# A minibinder against the UreE C-terminal domain-containing protein

A tryptophan flanked by arginines, three before it and one after, marks the site considered here. It belongs to the target, a urease accessory protein UreE C-terminal domain-containing protein from Verrucomicrobiota. The binder has 64 residues and three helices. All structures and changes in binding described here are computed, not measured.

Target sequence: MNLITKALAHSHAGRAVIAVSVDRHKLARRRWRGVAADGTDFGFDLNESLNHGDCIYETDTKSYVIEQTAEDCFLIALKGAQQAAWIGWMVGNLHFKASFSDEGVLVQDDLAVEQMLDREHIHYDRVQRVFQPAKQGGHSHDHDHGHLHSLSDDHGHSH

Starting binder: DRRARIDALLAEQFDIFDAMADAYEAQYGPDESMDGYAVFDALPGRRVFLRGFDFVFDEYRRSQ

The target's W32 lies on a strand between R31 and R33, just after a loop bearing R29 and R30. The binder's first helix runs along this stretch, while its third reaches the target's M1 and L3. Each trial is compared with the parent sequence, meaning the best design up to that point. Mutations are always in the binder.

## Trial 1: A21→I/Y37→Q/D54→P

A21 in helix 1 rests against the target's R29. Y37 in helix 2 touches target R30 and hydrogen-bonds to R31, while D54 in helix 3 has no steady partner. For binding to the target, the combination is predicted to be harmful. The variant cannot be placed reliably. Proline may disturb helix 3, but the three effects cannot be separated.

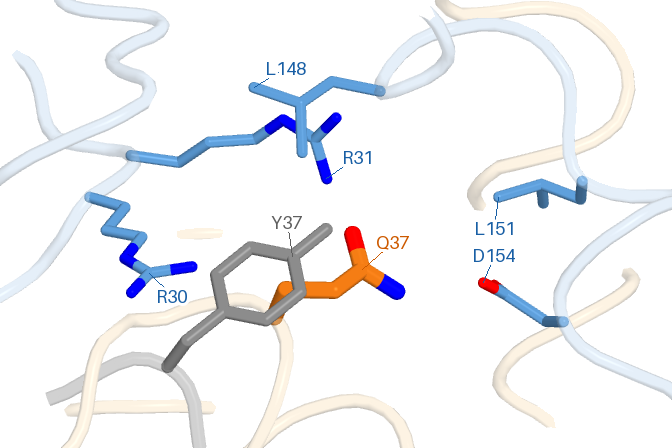
Y37→Q laid onto the parent's pose near target R30 and R31, with the old side chain gray, the new one orange and target residues blue. Only one of the repeated predictions is pictured each time, with dashes for its possible hydrogen bonds; the discussion ignores those that don't recur across predictions.

## Trial 2: D22→Y

D22 in helix 1 forms a salt bridge with the target's R29. With tyrosine here, the binder is predicted to hold the target far more loosely. No dependable pose emerges, which suggests that the charge pair helps to locate the helix, or that a large ring fits poorly.

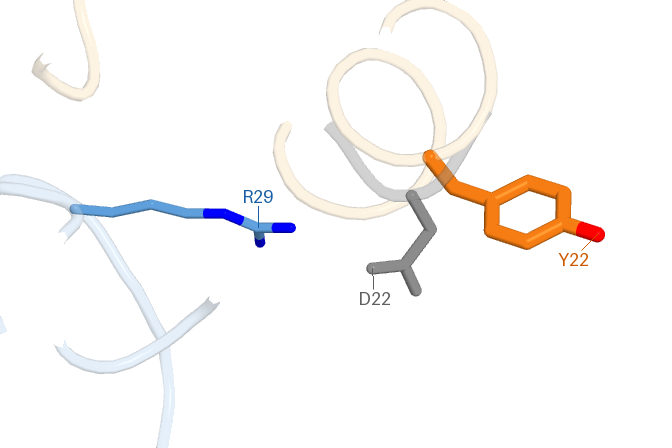
D22→Y beside target R29.

## Trial 3: E25→Y/E32→Q/R47→M

E25 in helix 1, E32 in the following loop and R47 in helix 3 form salt bridges with the target's R29, R24 and D154, respectively. E32 also makes a backbone hydrogen bond to target K97. Evaluated for its computed effect on binding, this set is strongly unfavorable. The binder's placement becomes uncertain, plausibly because complementary charges disappear together.

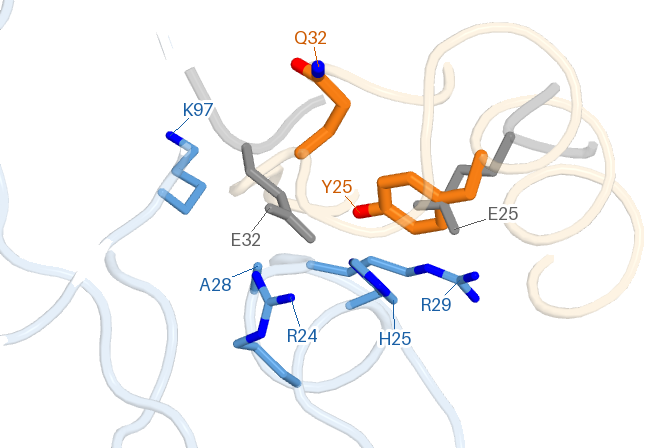
E32→Q and E25→Y laid onto the parent's pose near target R24, R29 and K97.

## Trial 4: A11→W

A11 in helix 1 only grazes the target's M1 and R33. If this mutation goes ahead, the variant is expected to match the parent sequence as a binder. Tryptophan spreads over target M1, R33, D41, F42 and G43, while the binder's D15 stops packing against R33. The broader contact brings no evident advantage, and alanine stays.

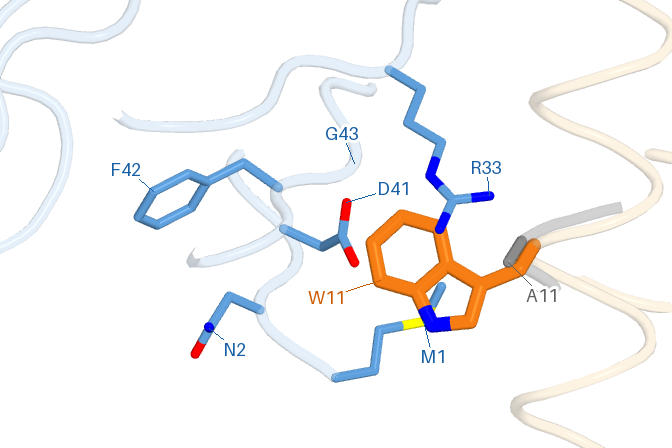
A11→W among target M1, R33, D41, F42 and G43.

## Trial 5: F57→L

F57 in helix 3 lies against the target's L3. After the mutation, the binder is predicted to bind more tightly, and L57 is carried forward. Leucine touches the same residue, but the pose shifts. A smaller hydrophobic side chain may let the helix settle more comfortably against the strand.

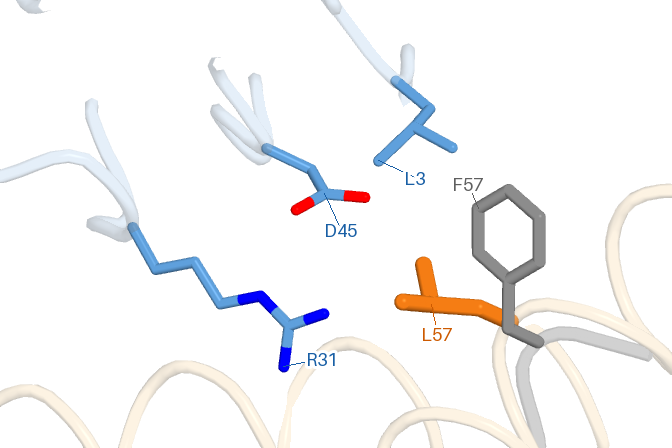
F57→L near target L3, R31 and D45.

## Trial 6: L10→F

L10 in helix 1 contacts the target's M1. There is reason to expect that phenylalanine makes binding weaker. The ring reaches both M1 and L3 of the target, but the binder shifts and its F14 loses touch with L3. The extra bulk may compete with a neighbor for the same surface.

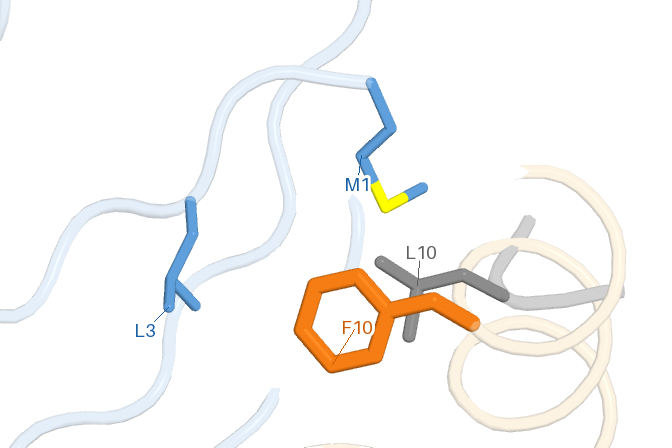
L10→F beside target M1 and L3.

## Trial 7: E25→L

E25 in helix 1 pairs with the target's R29. For binding, its replacement by leucine is predicted to be harmful. Leucine merely brushes R29, the pose moves, and the binder's D18 no longer rests on target W32. The lost salt bridge is the likely cause.

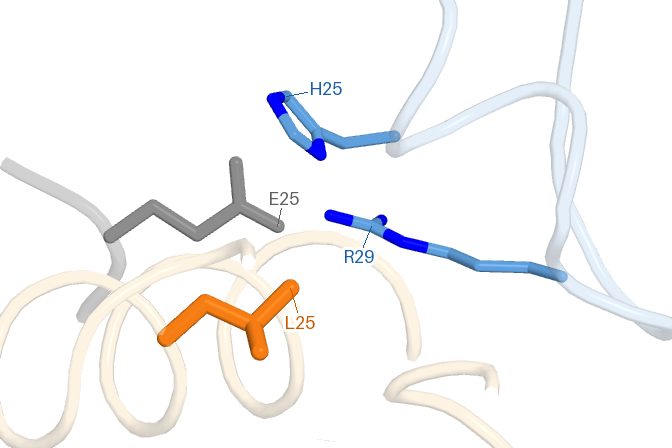
E25→L near target H25 and R29.

## Trial 8: D18→A/D31→F/G36→D

D18 in helix 1 forms a salt bridge with the target's K26, lies against W32 and hydrogen-bonds to the R33 backbone. The binder's loop residue D31 has no lasting contact, and G36 in helix 2 skims target R29. With these mutations, the binder is predicted to hold the target far more tightly, and all three enter the parent sequence.

In the shifted pose, F31 lies against target R29, A18 just reaches that arginine, and D36 has no steady partner. The binder's F14 gains contact with target R31, and its M34 with target R30 and N47. Aromatic rings pair well with arginine, and removing D18 may permit a better seating despite the contacts surrendered. No single mutation can be given the credit.

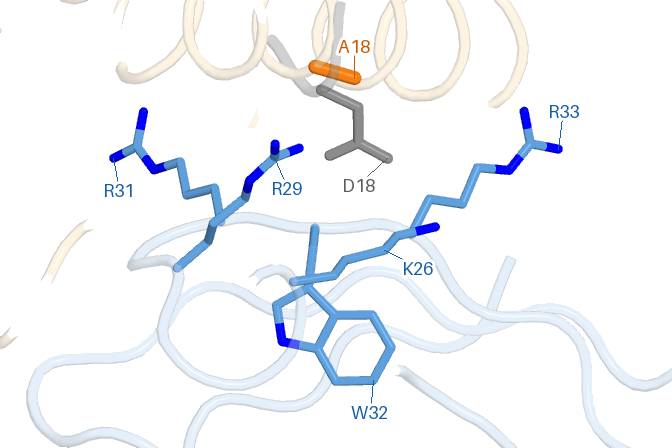
D18→A near target K26, R29, W32 and R33.

## Trial 9: F53→M

F53 in helix 3 leans on the target's R31. Assessed for predicted binding, the mutation is neutral, and F53 stays. Methionine keeps the contact, suggesting that either nonpolar side chain can cover this part of the arginine.

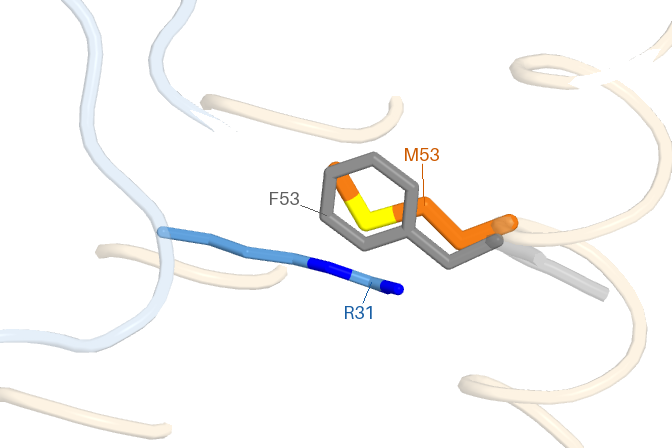
F53→M beside target R31.

## Trial 10: F17→V

F17 in helix 1 also presses against the target's R31. If valine takes its place, the parent sequence is expected to be matched in binding. Valine hardly reaches R31, and the binder's E32 switches its salt bridge from target K97 to R24. The ring seems dispensable, though the parent sequence is unchanged.

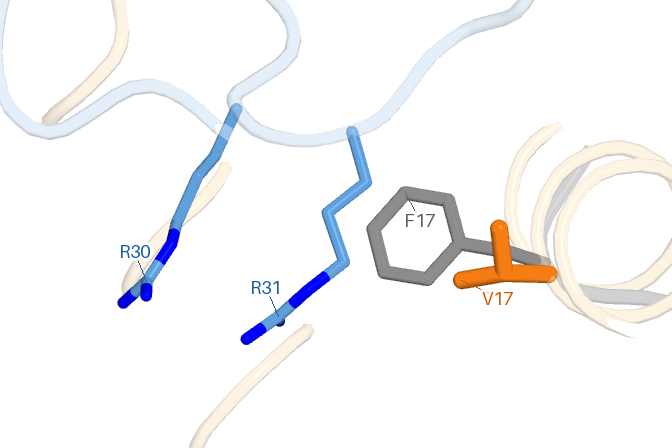
F17→V near target R30 and R31.

## Trial 11: D15→Y/A18→E/E25→W

Along helix 1, D15 lightly touches the target's R33, A18 grazes R29, and E25 forms a salt bridge with R29. After these mutations, the binder is predicted to bind far more loosely. Y15 finds no stable partner, E18 pairs with target K26, and W25 rests on target H25. Losing the E25 charge probably contributes, as in trial 7, and returning an acid to position 18 may add to the cost.

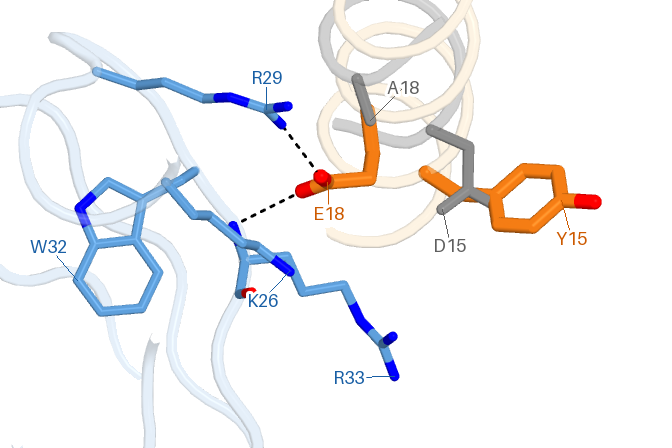
A18→E and D15→Y near target K26, R29, W32 and R33.

## Trial 12: E32→D

In the parent sequence, loop residue E32 pairs with the target's K97. There is reason to expect that aspartate makes binding neither stronger nor weaker. The salt bridge survives, perhaps because the loop accommodates a shorter acid. E32 is retained.

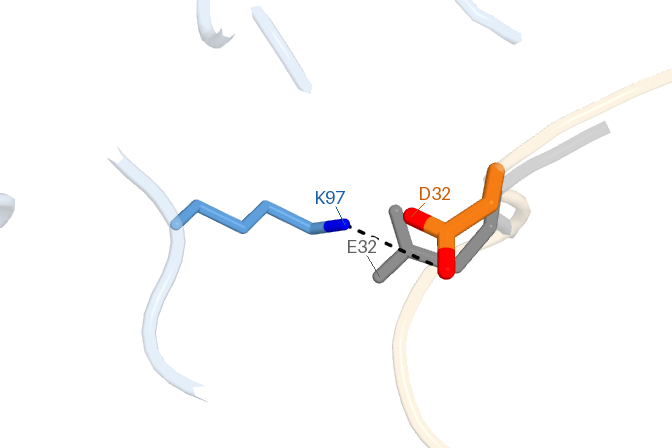
E32→D beside target K97.

## Trial 13: P30→F/Y37→Q/D41→W

The binder's loop residue P30 touches target H25. In helix 2, Y37 lies across target R29 and R30 and hydrogen-bonds to the R30 backbone, while the binder's D41 forms a salt bridge with R30. For binding, the set is predicted to be inconsequential, and it is not kept.

F30 still meets target H25, Q37 touches R29 and bonds to the backbone of A28 and R30, and W41 covers R30 and R31. Meanwhile the binder's F31 leaves target R29, and its L57 leaves target D45. Gains and losses may cancel.

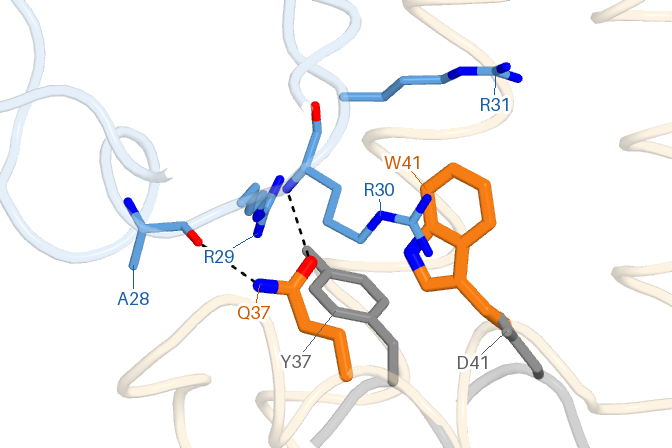
Y37→Q and D41→W near target A28, R29, R30 and R31.

## Trial 14: A11→Y/Y37→W/L50→S

A11 sits at the edge of the target's M1 and R33, Y37 engages R29 and R30, and L50 in helix 3 makes only glancing contact with target R30 and R31. So mutated, the binder is predicted to hold the target far more loosely. Y11 gains packing and a hydrogen bond to target D41, but W37 keeps only its packing against R30. S50 remains marginal to the interface. Serine might weaken the binder's own core, although the contacts do not single out a cause.

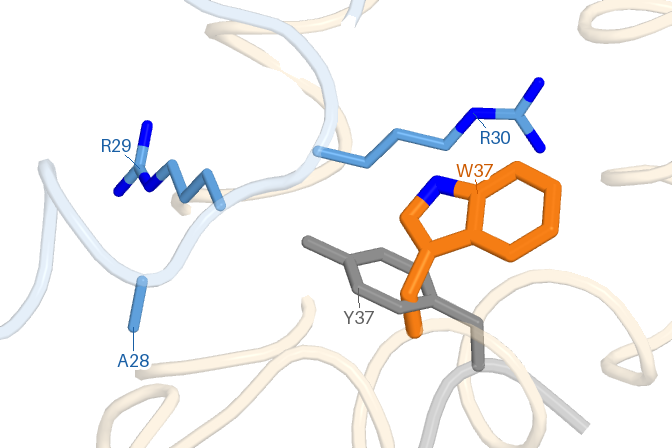
Y37→W near target A28, R29 and R30.

## Trial 15: F14→H/D41→I/L57→A

F14 in helix 1 nestles among the target's M1, R31, W32, R33, G43 and F44. The binder's D41 pairs with target R30, and L57 touches target L3 and D45. Judged by its computed effect on binding, the combination is strongly unfavorable. No reliable pose remains. A polar histidine and a short alanine probably fill these surfaces poorly, but neither change is tested alone.

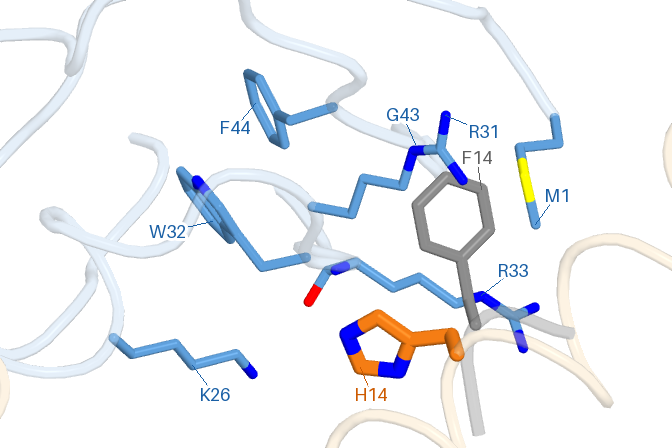
F14→H laid onto the parent's pose among target M1, R31, W32, R33, G43 and F44.

## Trial 16: M34→P

M34, early in helix 2, contacts the target's R30, N47 and E48. If proline goes in, the variant is expected to equal the parent sequence in binding, so M34 stays. Proline makes no persistent contact, and the binder's Y37 moves its hydrogen bond from the backbone of target R30 to that of A28. Helices often tolerate proline in their first turn, but why the lost packing costs so little is unclear.

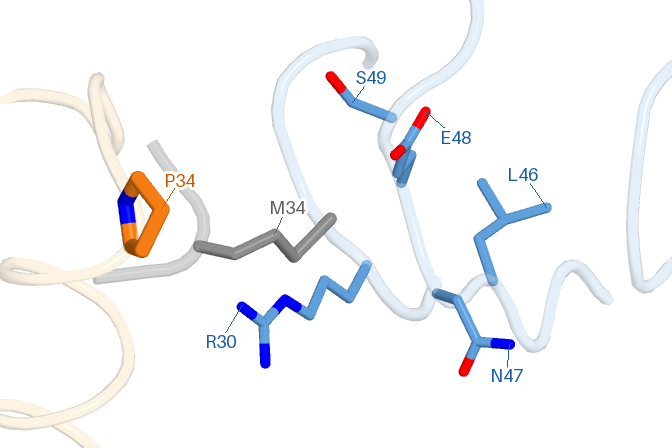
M34→P near target R30, N47 and E48.

## Trial 17: A21→Q

A21 in helix 1 sits against the target's R29. After the mutation, the binder is predicted to bind as before, and alanine is retained. Glutamine keeps that contact and hydrogen-bonds to the backbone of target R31, while the binder's Y37 loses its bond to the R30 backbone. One interaction may simply replace the other.

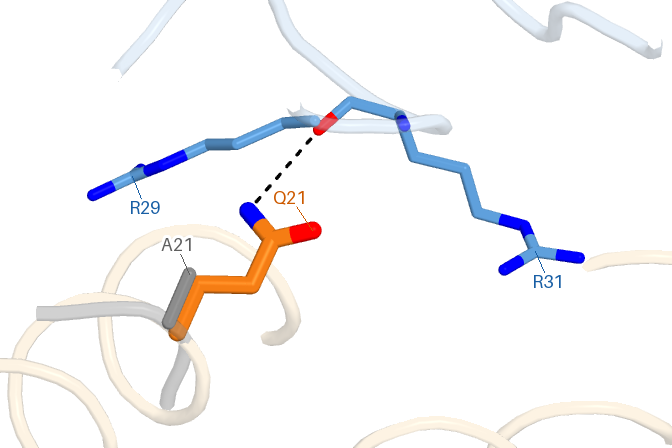
A21→Q near target R29 and R31.

## Trial 18: F17→N

F17 in helix 1 offers a nonpolar face to the target's R31. There is reason to expect that asparagine makes binding stronger, and N17 is carried forward. Its amide hydrogen-bonds to the R31 backbone. The binder's F31, E32 and M34 gain contacts with target H25, R24 and S49, respectively, but those also appear with the neutral F17→V. The new hydrogen bond at position 17 is therefore the likelier explanation.

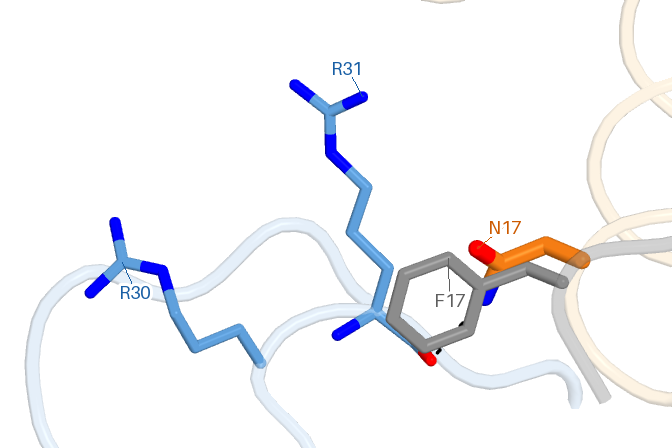
F17→N near target R30 and R31.

## Trial 19: M34→V

M34 in helix 2 now lies across the target's R30, L46, E48 and S49. For binding, valine is predicted to be harmful. It reaches only R30 and S49. Lost packing alone is a doubtful explanation, since proline gives up more without penalty in the preceding parent sequence. The branched valine may suit this turn of helix poorly, or the position may matter more once N17 is present.

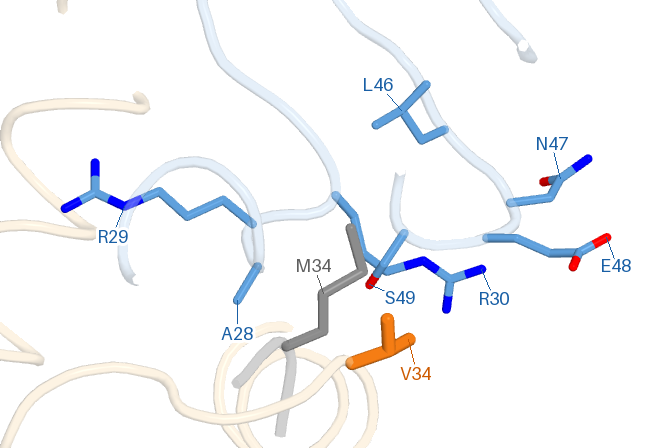
M34→V near target R30, L46, E48 and S49.

## The resulting design

The best design overall is the variant from trial 18, carrying F17→N/D18→A/D31→F/G36→D/F57→L. It ranks far above the start in predicted binding, and its interface is modelled with confidence.

Final binder: DRRARIDALLAEQFDINAAMADAYEAQYGPFESMDDYAVFDALPGRRVFLRGFDFVLDEYRRSQ

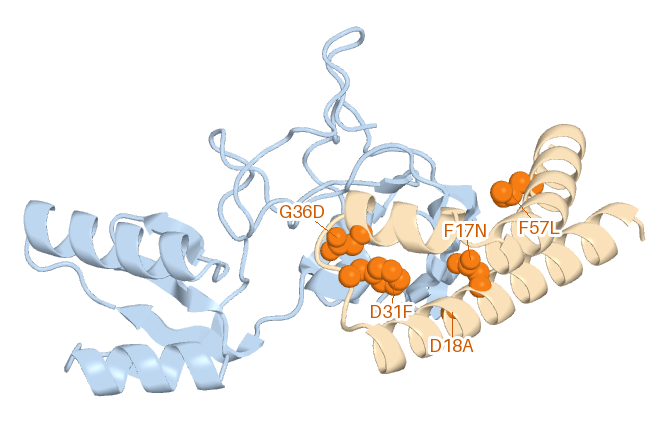
The whole final complex, with the target pale blue, the binder pale orange and the side chains that differ from the start as orange spheres.

## What this target wants from a binder

The predictions favor acidic side chains at binder positions 22 and 25, facing the target's R29. Replacing either alone with an uncharged residue is costly. They also favor a hydrophobic group around the target's N-terminus and neighboring strands, with F14 making broad contact and leucine preferred to phenylalanine at positions 10 and 57.

At binder position 17, a small amide that reaches the backbone of target R31 is preferred. A18, F31 and D36 are strongly favored as a set, which places an aromatic ring on target R29. Position 32 accepts either acid, position 53 accepts phenylalanine or methionine, and position 34 does better with methionine than with valine, although proline is tolerated in an earlier parent sequence.

The predictions argue against stripping the acids around target R29 and, less certainly because the mutations come in groups, against making F14 or L50 polar or placing proline within helix 3. Added bulk earns nothing by itself, as tryptophan at position 11 shows. The modelled site favors side chains matched to it in charge, size and hydrogen bonding.